# A nanobody against a Stentor coeruleus Sm domain-containing protein

The surface covered by this nanobody (VHH) combined a helical patch with the edge of a β-sheet on its target, an Sm domain-containing protein from Stentor coeruleus. All structures here were computed, and every statement about binding rested on those models, with nothing measured.

Target sequence: MEELQGQLESLTISKDPEVQWLHQSVLGKNLKLILNDTREIIGKLQCVDHLANIVLLNASELFPSLTITRTLGNIIVPIKGVNKILLQA

Starting nanobody: QVQLVESGGGSVQAGGSLRLSCAASGKTSSIGSMGWFRQAPGKEREGVAALNTYSGSTYYADSVKGRFTVSLDNAKNTVYLQMNSLKPEDTALYYCAAEGSVLLSPLLVENYDYWGQGTQVTVSA

Predicted starting complex, target first:
């Protein structure tokens, strides 16, 4: 019974362990995403949907070499486009 | 600044076990990913095992799954690699690496900023 329940639970939960971590521990926190194309985005994690899209509120794109930011508002980022995640304090 | 020091390497016969340790010092509270990499003579450095320091999630190269286990001791700021059922193909210089962010591809060499000096593992037939 418990082994079958474990298998059923794994079938209904994303196999990406970072999606699981985001959903379980990071919701509502500010984070920085470094995308595969090197763009840097900050925002508050609203949710991660069943297709592993990361929804950020009040997001901004950072341009550290130019010391400027660009307001993006609320955005959706597929996790497959993300290279790194840094929790903001 | 994070400094990493590996230990535990050595020589062992095929089928044997070794446990590698990586002691981290400096600003260790800001580390989101840690991993083990290896480089055999004439080959490129490759990812072996890694973990997310917040969730404890672990990742393994296919060639070591079921034989190697990576773990973290937060109290000692030390990452371990337990290597069981060793094969001659596991012979390499093993490196510990660390990265401030949580990596979505944690077995890729290019994603890590901090590196140890390496510890040699030699597995004889």
């Amino acid at each position: 019974m418990e082994e079958l329940q474990g298998q059923l639970e794994s079938l209904t939960i994303s196999k990406d362990p970072e999606v699981q971590w985001l959903h379980q521990s990071v919701l509502g926190k500010n984070l920085k995403l470094i995308l595969n194309d090197t763009r840097e985005i900050i925002g508050k994690l609203q949710c991660v949907d069943h297709l592993a899209n990361i929804v950020l509120l009040n997001a901004s794109e950072l341009f550290p070499s130019l010391t400027i930011t660009r307001t993006l508002g609320n955005i959706i980022v597929p996790i497959k486009g993300v290279n790194k995640i840094l929790l903001q304090a | 600044q994070v400094q990493l020091v590996e230990s535990g390497g050595g020589s062992v016969q095929a089928g044997g076990s070794l446990r590698l340790s990586c002691a981290a010092s400096g600003k260790t509270s800001s580390i989101g990913s840690m991993g083990w990499f290896r480089q055999a003579p004439g080959k490129e450095r490759e990812g072996v095992a890694a973990l997310n320091t917040y969730s404890g999630s672990t990742y393994y190269a296919d060639s070591v799954k079921g034989r190697f286990t990576v773990s973290l001791d937060n109290a000692k700021n030390t990452v371990y690699l337990q290597m069981n059922s060793l094969k001659p193909e596991d012979t390499a210089l093993y490196y510990c690496a660390a990265e401030g962010s949580v990596l979505l591809s944690p077995l890729l060499v290019e994603n890590y900023d901090y590196w140890g000096q390496g510890t040699q593992v030699t597995v004889s037939a």

Positions were numbered sequentially along each chain, with no antibody numbering scheme. At the start, the binder's CDR2 lay against target helix residues P17, E18 and W21, while CDR3 ran along the target strand from N83 to L86. There, binder V102 and L104 formed backbone hydrogen bonds with target I85 and N83, respectively. Each design was made from, and compared with, the best one so far, called the parent sequence.

## The helical patch and the adjoining strand

The first design had three mutations: N to R at position 52, G to R at position 100 and S to A at position 101. Binder N52 had hydrogen-bonded to target E18, G100 had grazed target L86, and S101 had rested against target K84 and L86. The design was predicted to bind worse. R52 formed a salt bridge with E18, while R100 and A101 kept much the same contacts as their predecessors. Binder S55 exchanged its contact with target W21 for a hydrogen bond to E18, and binder N111 gained packing on K84. These contacts did not explain the decline.

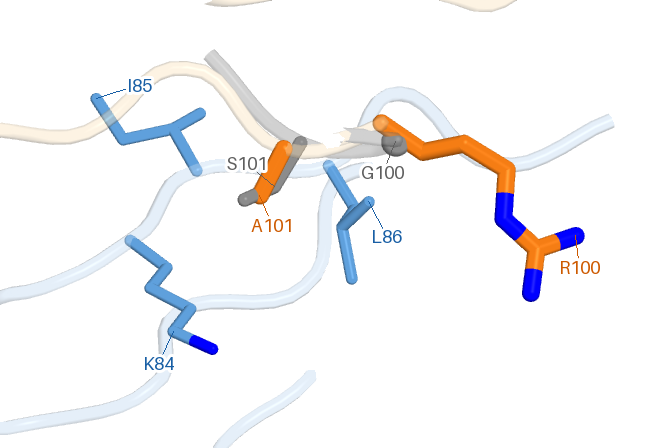
S to A at binder position 101 and G to R at 100 near target K84, I85 and L86, with old side chains gray, new ones orange and target residues blue. Here and below, any dashes link polar atoms that lie close in one sampled model; the text goes by what most predictions agree on, which may be fewer bonds.

The next design combined Y to M at position 54 with S to Q at position 101. Binder Y54 had packed on target W21, and S101 on target K84 and L86. Predicted affinity decreased sharply, and the model gave no reliable bound arrangement. Losing the ring beside W21 or crowding the strand with glutamine could have been responsible.

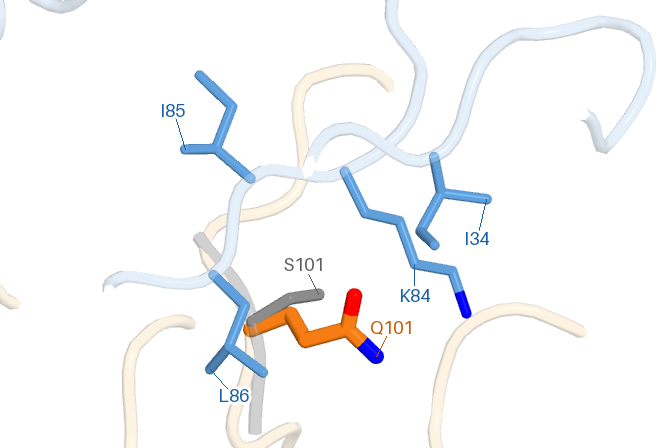
S to Q at binder position 101, with target I34, K84, I85 and L86.

S to Y at position 57 came with E to Y at position 99. Binder S57 had only brushed target P17 and E18, whereas E99 had formed a salt bridge with target K84. The pair was computed to be highly unfavorable, leaving the binder's placement uncertain. It removed a complementary charge and added two bulky rings, either of which might have hurt.

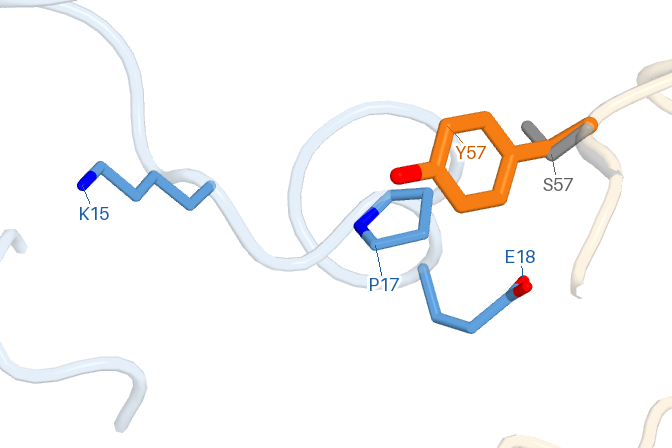
S to Y at binder position 57, laid onto the parent's pose, with target K15, P17 and E18.

A single mutation, N to Y at position 111, replaced a CDR3 residue that had hydrogen-bonded to target N83. This design was predicted to bind much worse and could not be docked with confidence. A rigid aromatic ring was probably unable to reproduce the amide's hydrogen-bond geometry.

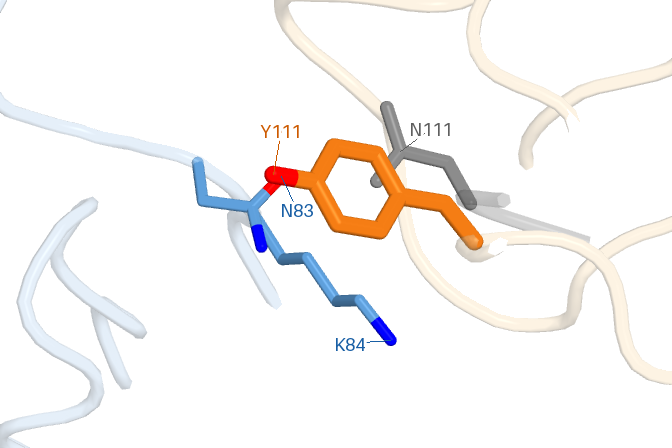
N to Y at binder position 111, with target N83 and K84.

Y to W at position 59 was paired with E to P at position 99. Binder Y59 had packed on target P17 and hydrogen-bonded to E18, and E99 had paired with target K84. Predicted affinity decreased steeply, and no dependable complex emerged. Proline removed the charge and may have distorted the base of CDR3, though the larger ring at 59 could also have contributed.

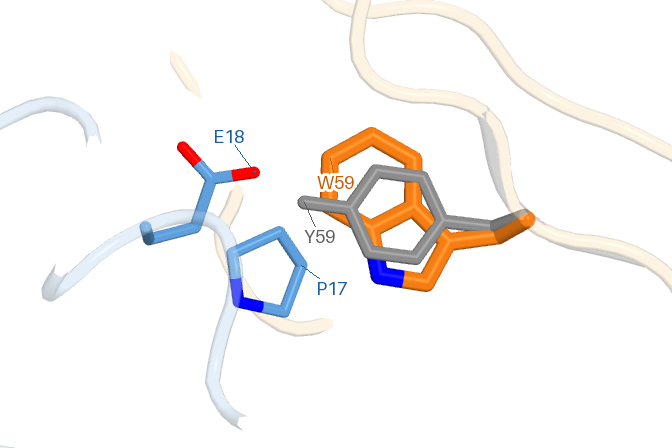
Y to W at binder position 59, laid onto the parent's pose, with target P17 and E18.

## Both ends of the interface

Another design made Y to P at position 59 and S to N at position 105. Binder Y59 had contacted target P17 and E18, while S105 had hardly reached target N83. The design was predicted to bind better and became the parent sequence. P59 had no stable target contact, but N105 hydrogen-bonded to target N36 and N83. Binder S55 left target W21 to pack on P17 and hydrogen-bond to E18, and binder N111 gained packing on K84. The longer amide at 105 plausibly helped, and S55 may have compensated for the lost tyrosine, but neither mutation was tested alone.

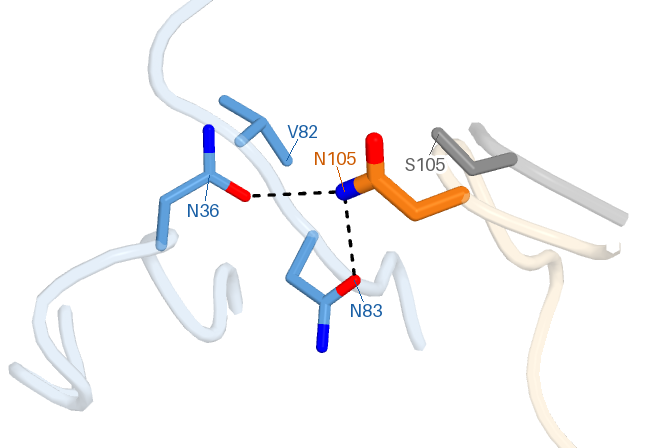
S to N at binder position 105, with target N36, V82 and N83.

E to D at position 99 shortened an acidic side chain that, in this parent sequence, only grazed target K84. The mutation was computed to be favorable and was carried forward. D99 was just as marginally in contact with K84, so the contacts offered no explanation. Aspartate may have suited the loop better while keeping a negative charge near the lysine.

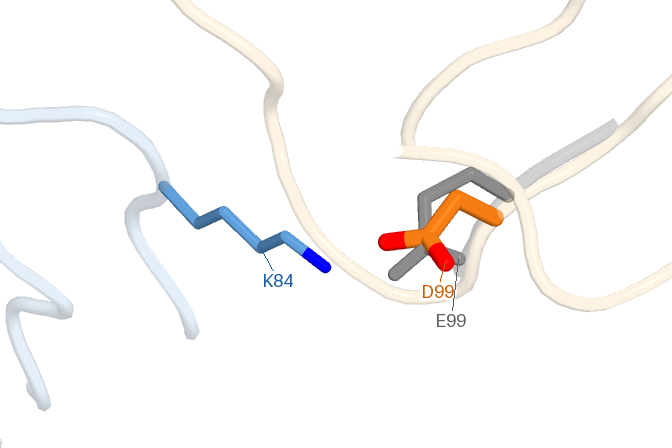
E to D at binder position 99, with target K84.

Three mutations followed together: N to K at position 52, S to H at position 55 and N to E at position 111. Binder N52 and S55 had both hydrogen-bonded to target E18, with S55 also touching P17. Binder N111 had hydrogen-bonded to target N83 and K84 and packed on the latter. The result was a large decrease in predicted affinity, with no trustworthy pose. Although lysine and glutamate offered charges opposite to those of E18 and K84, replacing three compact polar residues may have disrupted hydrogen bonds at both ends.

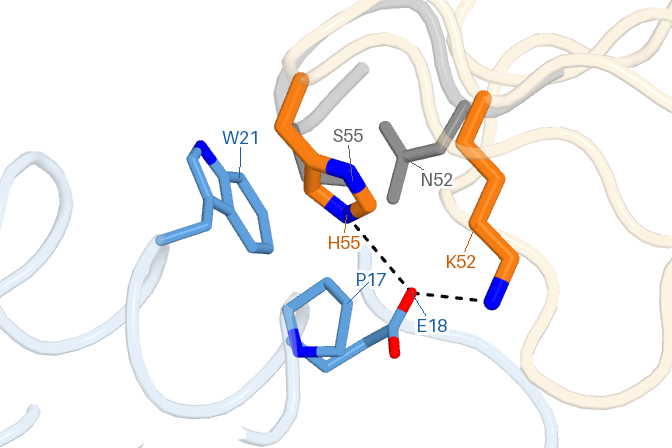
S to H at binder position 55 and N to K at 52, with target P17, E18 and W21.

## The strand and its flanking residues

One design combined Y to F at position 54, S to E at position 101 and N to R at position 105. The old residues had contacted, respectively, target W21, target K84 and L86, and target N36 and N83. It was predicted to bind far worse, and its position on the target was unresolved. Phenylalanine kept the ring, so the longer side chains were likelier causes, particularly glutamate beside the paired backbones.

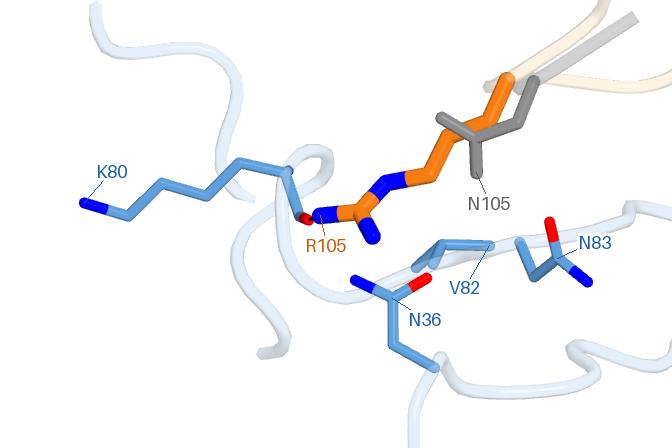
N to R at binder position 105, with target N36, K80, V82 and N83.

N to A at position 105 and N to W at position 111 replaced two binder amides. Both had hydrogen-bonded to target N83, with N105 also reaching N36 and N111 reaching K84. Together they were computed to be strongly unfavorable. A105 made no lasting contact, and W111 merely packed on N83. Binder D99 gained a salt bridge with K84, which apparently could not offset the lost hydrogen bonds.

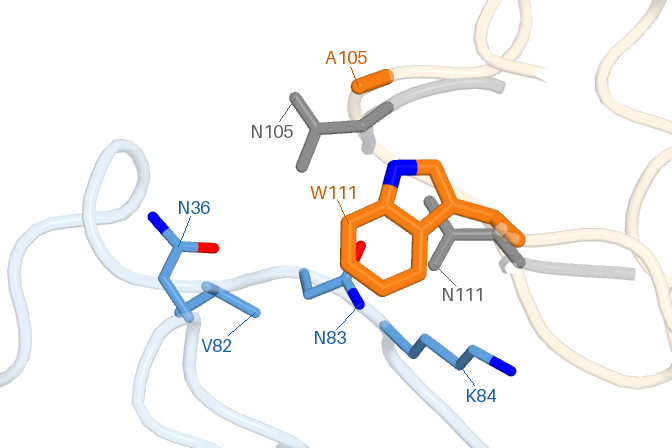
N to W at binder position 111 and N to A at 105, with target N36, V82, N83 and K84.

S to V at position 101 was tested alone, at the residue lying against target K84 and L86. Predicted affinity decreased greatly, and no convincing complex was obtained. A branched side chain next to binder V102 may have interfered with backbone pairing.

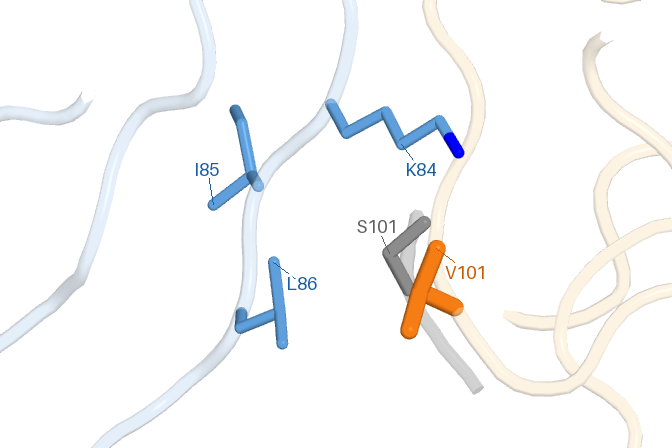
S to V at binder position 101, with target K84, I85 and L86.

The next design made Y to H at position 54, S to G at position 101 and N to Y at position 105. Binder Y54 had packed on target W21, S101 had lain against K84 and L86, and N105 had hydrogen-bonded to N36 and N83. This combination was predicted to bind better and became the parent sequence. H54 still packed on W21, and G101 only skimmed the strand. Y105 packed on N83 and hydrogen-bonded to the backbone of target K80. Binder D99 gained a salt bridge with K84, while binder N111 stopped packing on it. Glycine may have eased the fit as tyrosine extended the interface, but their separate contributions were unknown.

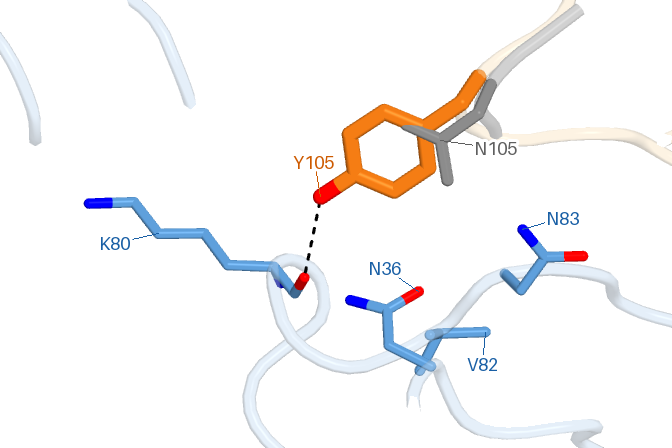
N to Y at binder position 105, with target N36, K80, V82 and N83.

L to F at position 103 was combined with N to L at position 111. Binder L103 had packed on target K84, and N111 had hydrogen-bonded to target N83. The design was predicted to bind much worse and lacked a credible pose. Leucine's side chain could not supply that hydrogen bond, and phenylalanine may have fitted poorly against K84.

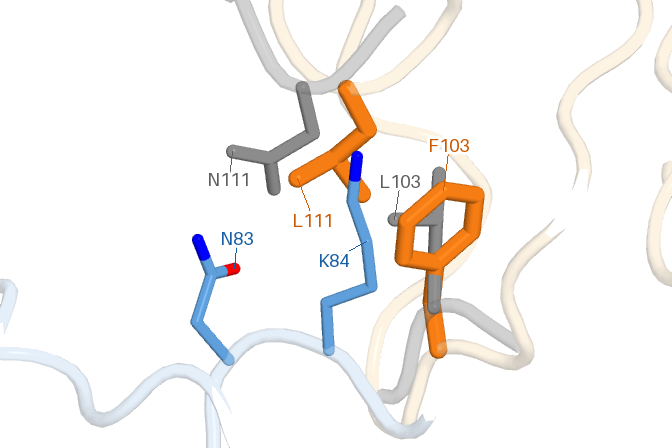
L to F at binder position 103 and N to L at 111, with target N83 and K84.

G to I at position 101 added a side chain where the binder had lightly touched target K84, I85 and L86. This was computed to be very unfavorable, with no well-defined binding mode. Like the valine result, it suggested little room for a branched residue.

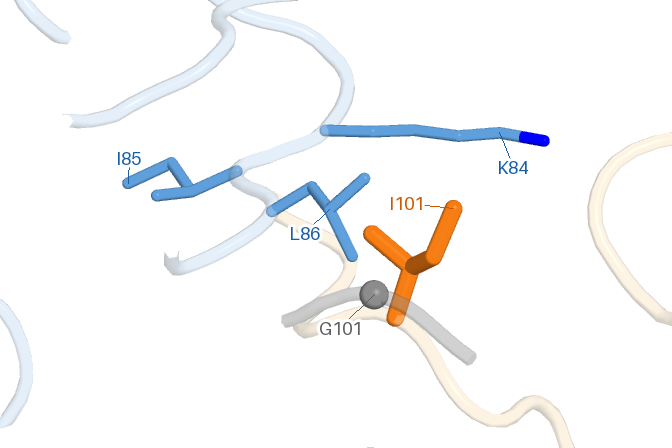
G to I at binder position 101, with target K84, I85 and L86.

## The polar patch around target N83

Y to R at position 105 replaced the ring that had packed on target N83 and hydrogen-bonded to the K80 backbone. Predicted affinity was essentially unchanged, and the parent sequence was kept. R105 hydrogen-bonded to target N36 and the backbones of K80 and V82, perhaps balancing the lost packing. This tolerance suggested that the earlier loss with R105 owed more to its companion mutations.

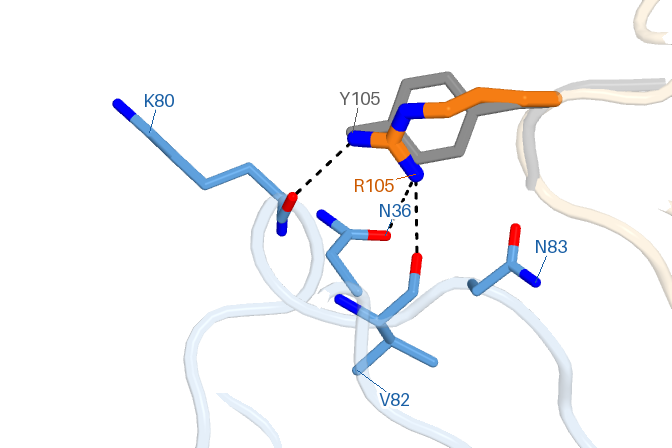
Y to R at binder position 105, with target N36, K80, V82 and N83.

N to R at position 111 lengthened the residue that had hydrogen-bonded to target N83. The design was predicted to bind about equally well, so N111 stayed. R111 hydrogen-bonded to target N36 and N83 and packed on N83. Unlike tyrosine, this flexible donor preserved the polar link, suggesting that size alone was not the obstacle here.

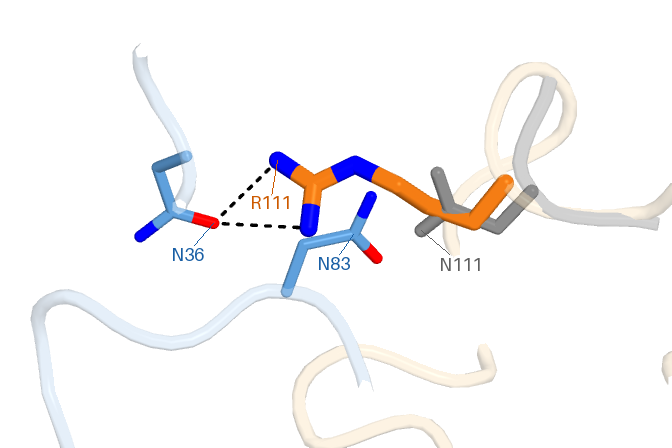
N to R at binder position 111, with target N36 and N83.

## The interface as a whole

The best design carried H54, P59, D99, G101 and Y105. It was predicted to bind far better than the starting nanobody, with a confidently modelled interface.

Final nanobody: QVQLVESGGGSVQAGGSLRLSCAASGKTSSIGSMGWFRQAPGKEREGVAALNTHSGSTPYADSVKGRFTVSLDNAKNTVYLQMNSLKPEDTALYYCAADGGVLLYPLLVENYDYWGQGTQVTVSA

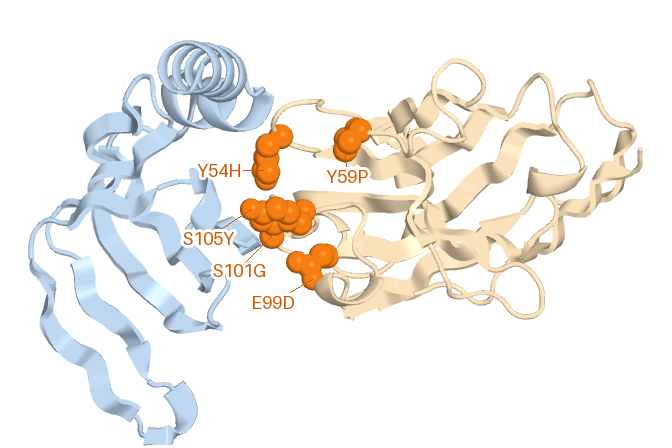
The final complex, with the target pale blue, the binder pale orange and side chains that differ from the start as orange spheres.

The predictions favored a CDR3 paired with the target strand through binder V102 and L104. Their hydrophobic side chains also bridged to the helix, V102 reaching target W21 and L104 reaching E18 and I79, while L103 covered K84. Positions 102 and 104 were never mutated, so their importance was inferred from structure. In CDR2, the best model kept a ring at 54 against target W21 and small polar residues at 52 and 55 for target E18, with S55 and S57 against P17.

Elsewhere, the predictions favored aspartate at binder position 99 near target K84, and glycine or serine at 101. At 105 they favored tyrosine or arginine reaching the target K80 backbone, and at 111 asparagine or arginine donating a hydrogen bond to target N83. The clearest choices to avoid were branched side chains at 101 and tyrosine at 111. Long residues at 101, other hydrophobic residues at 111 and loss of the acid at 99 also looked unfavorable, though only in combination with other mutations.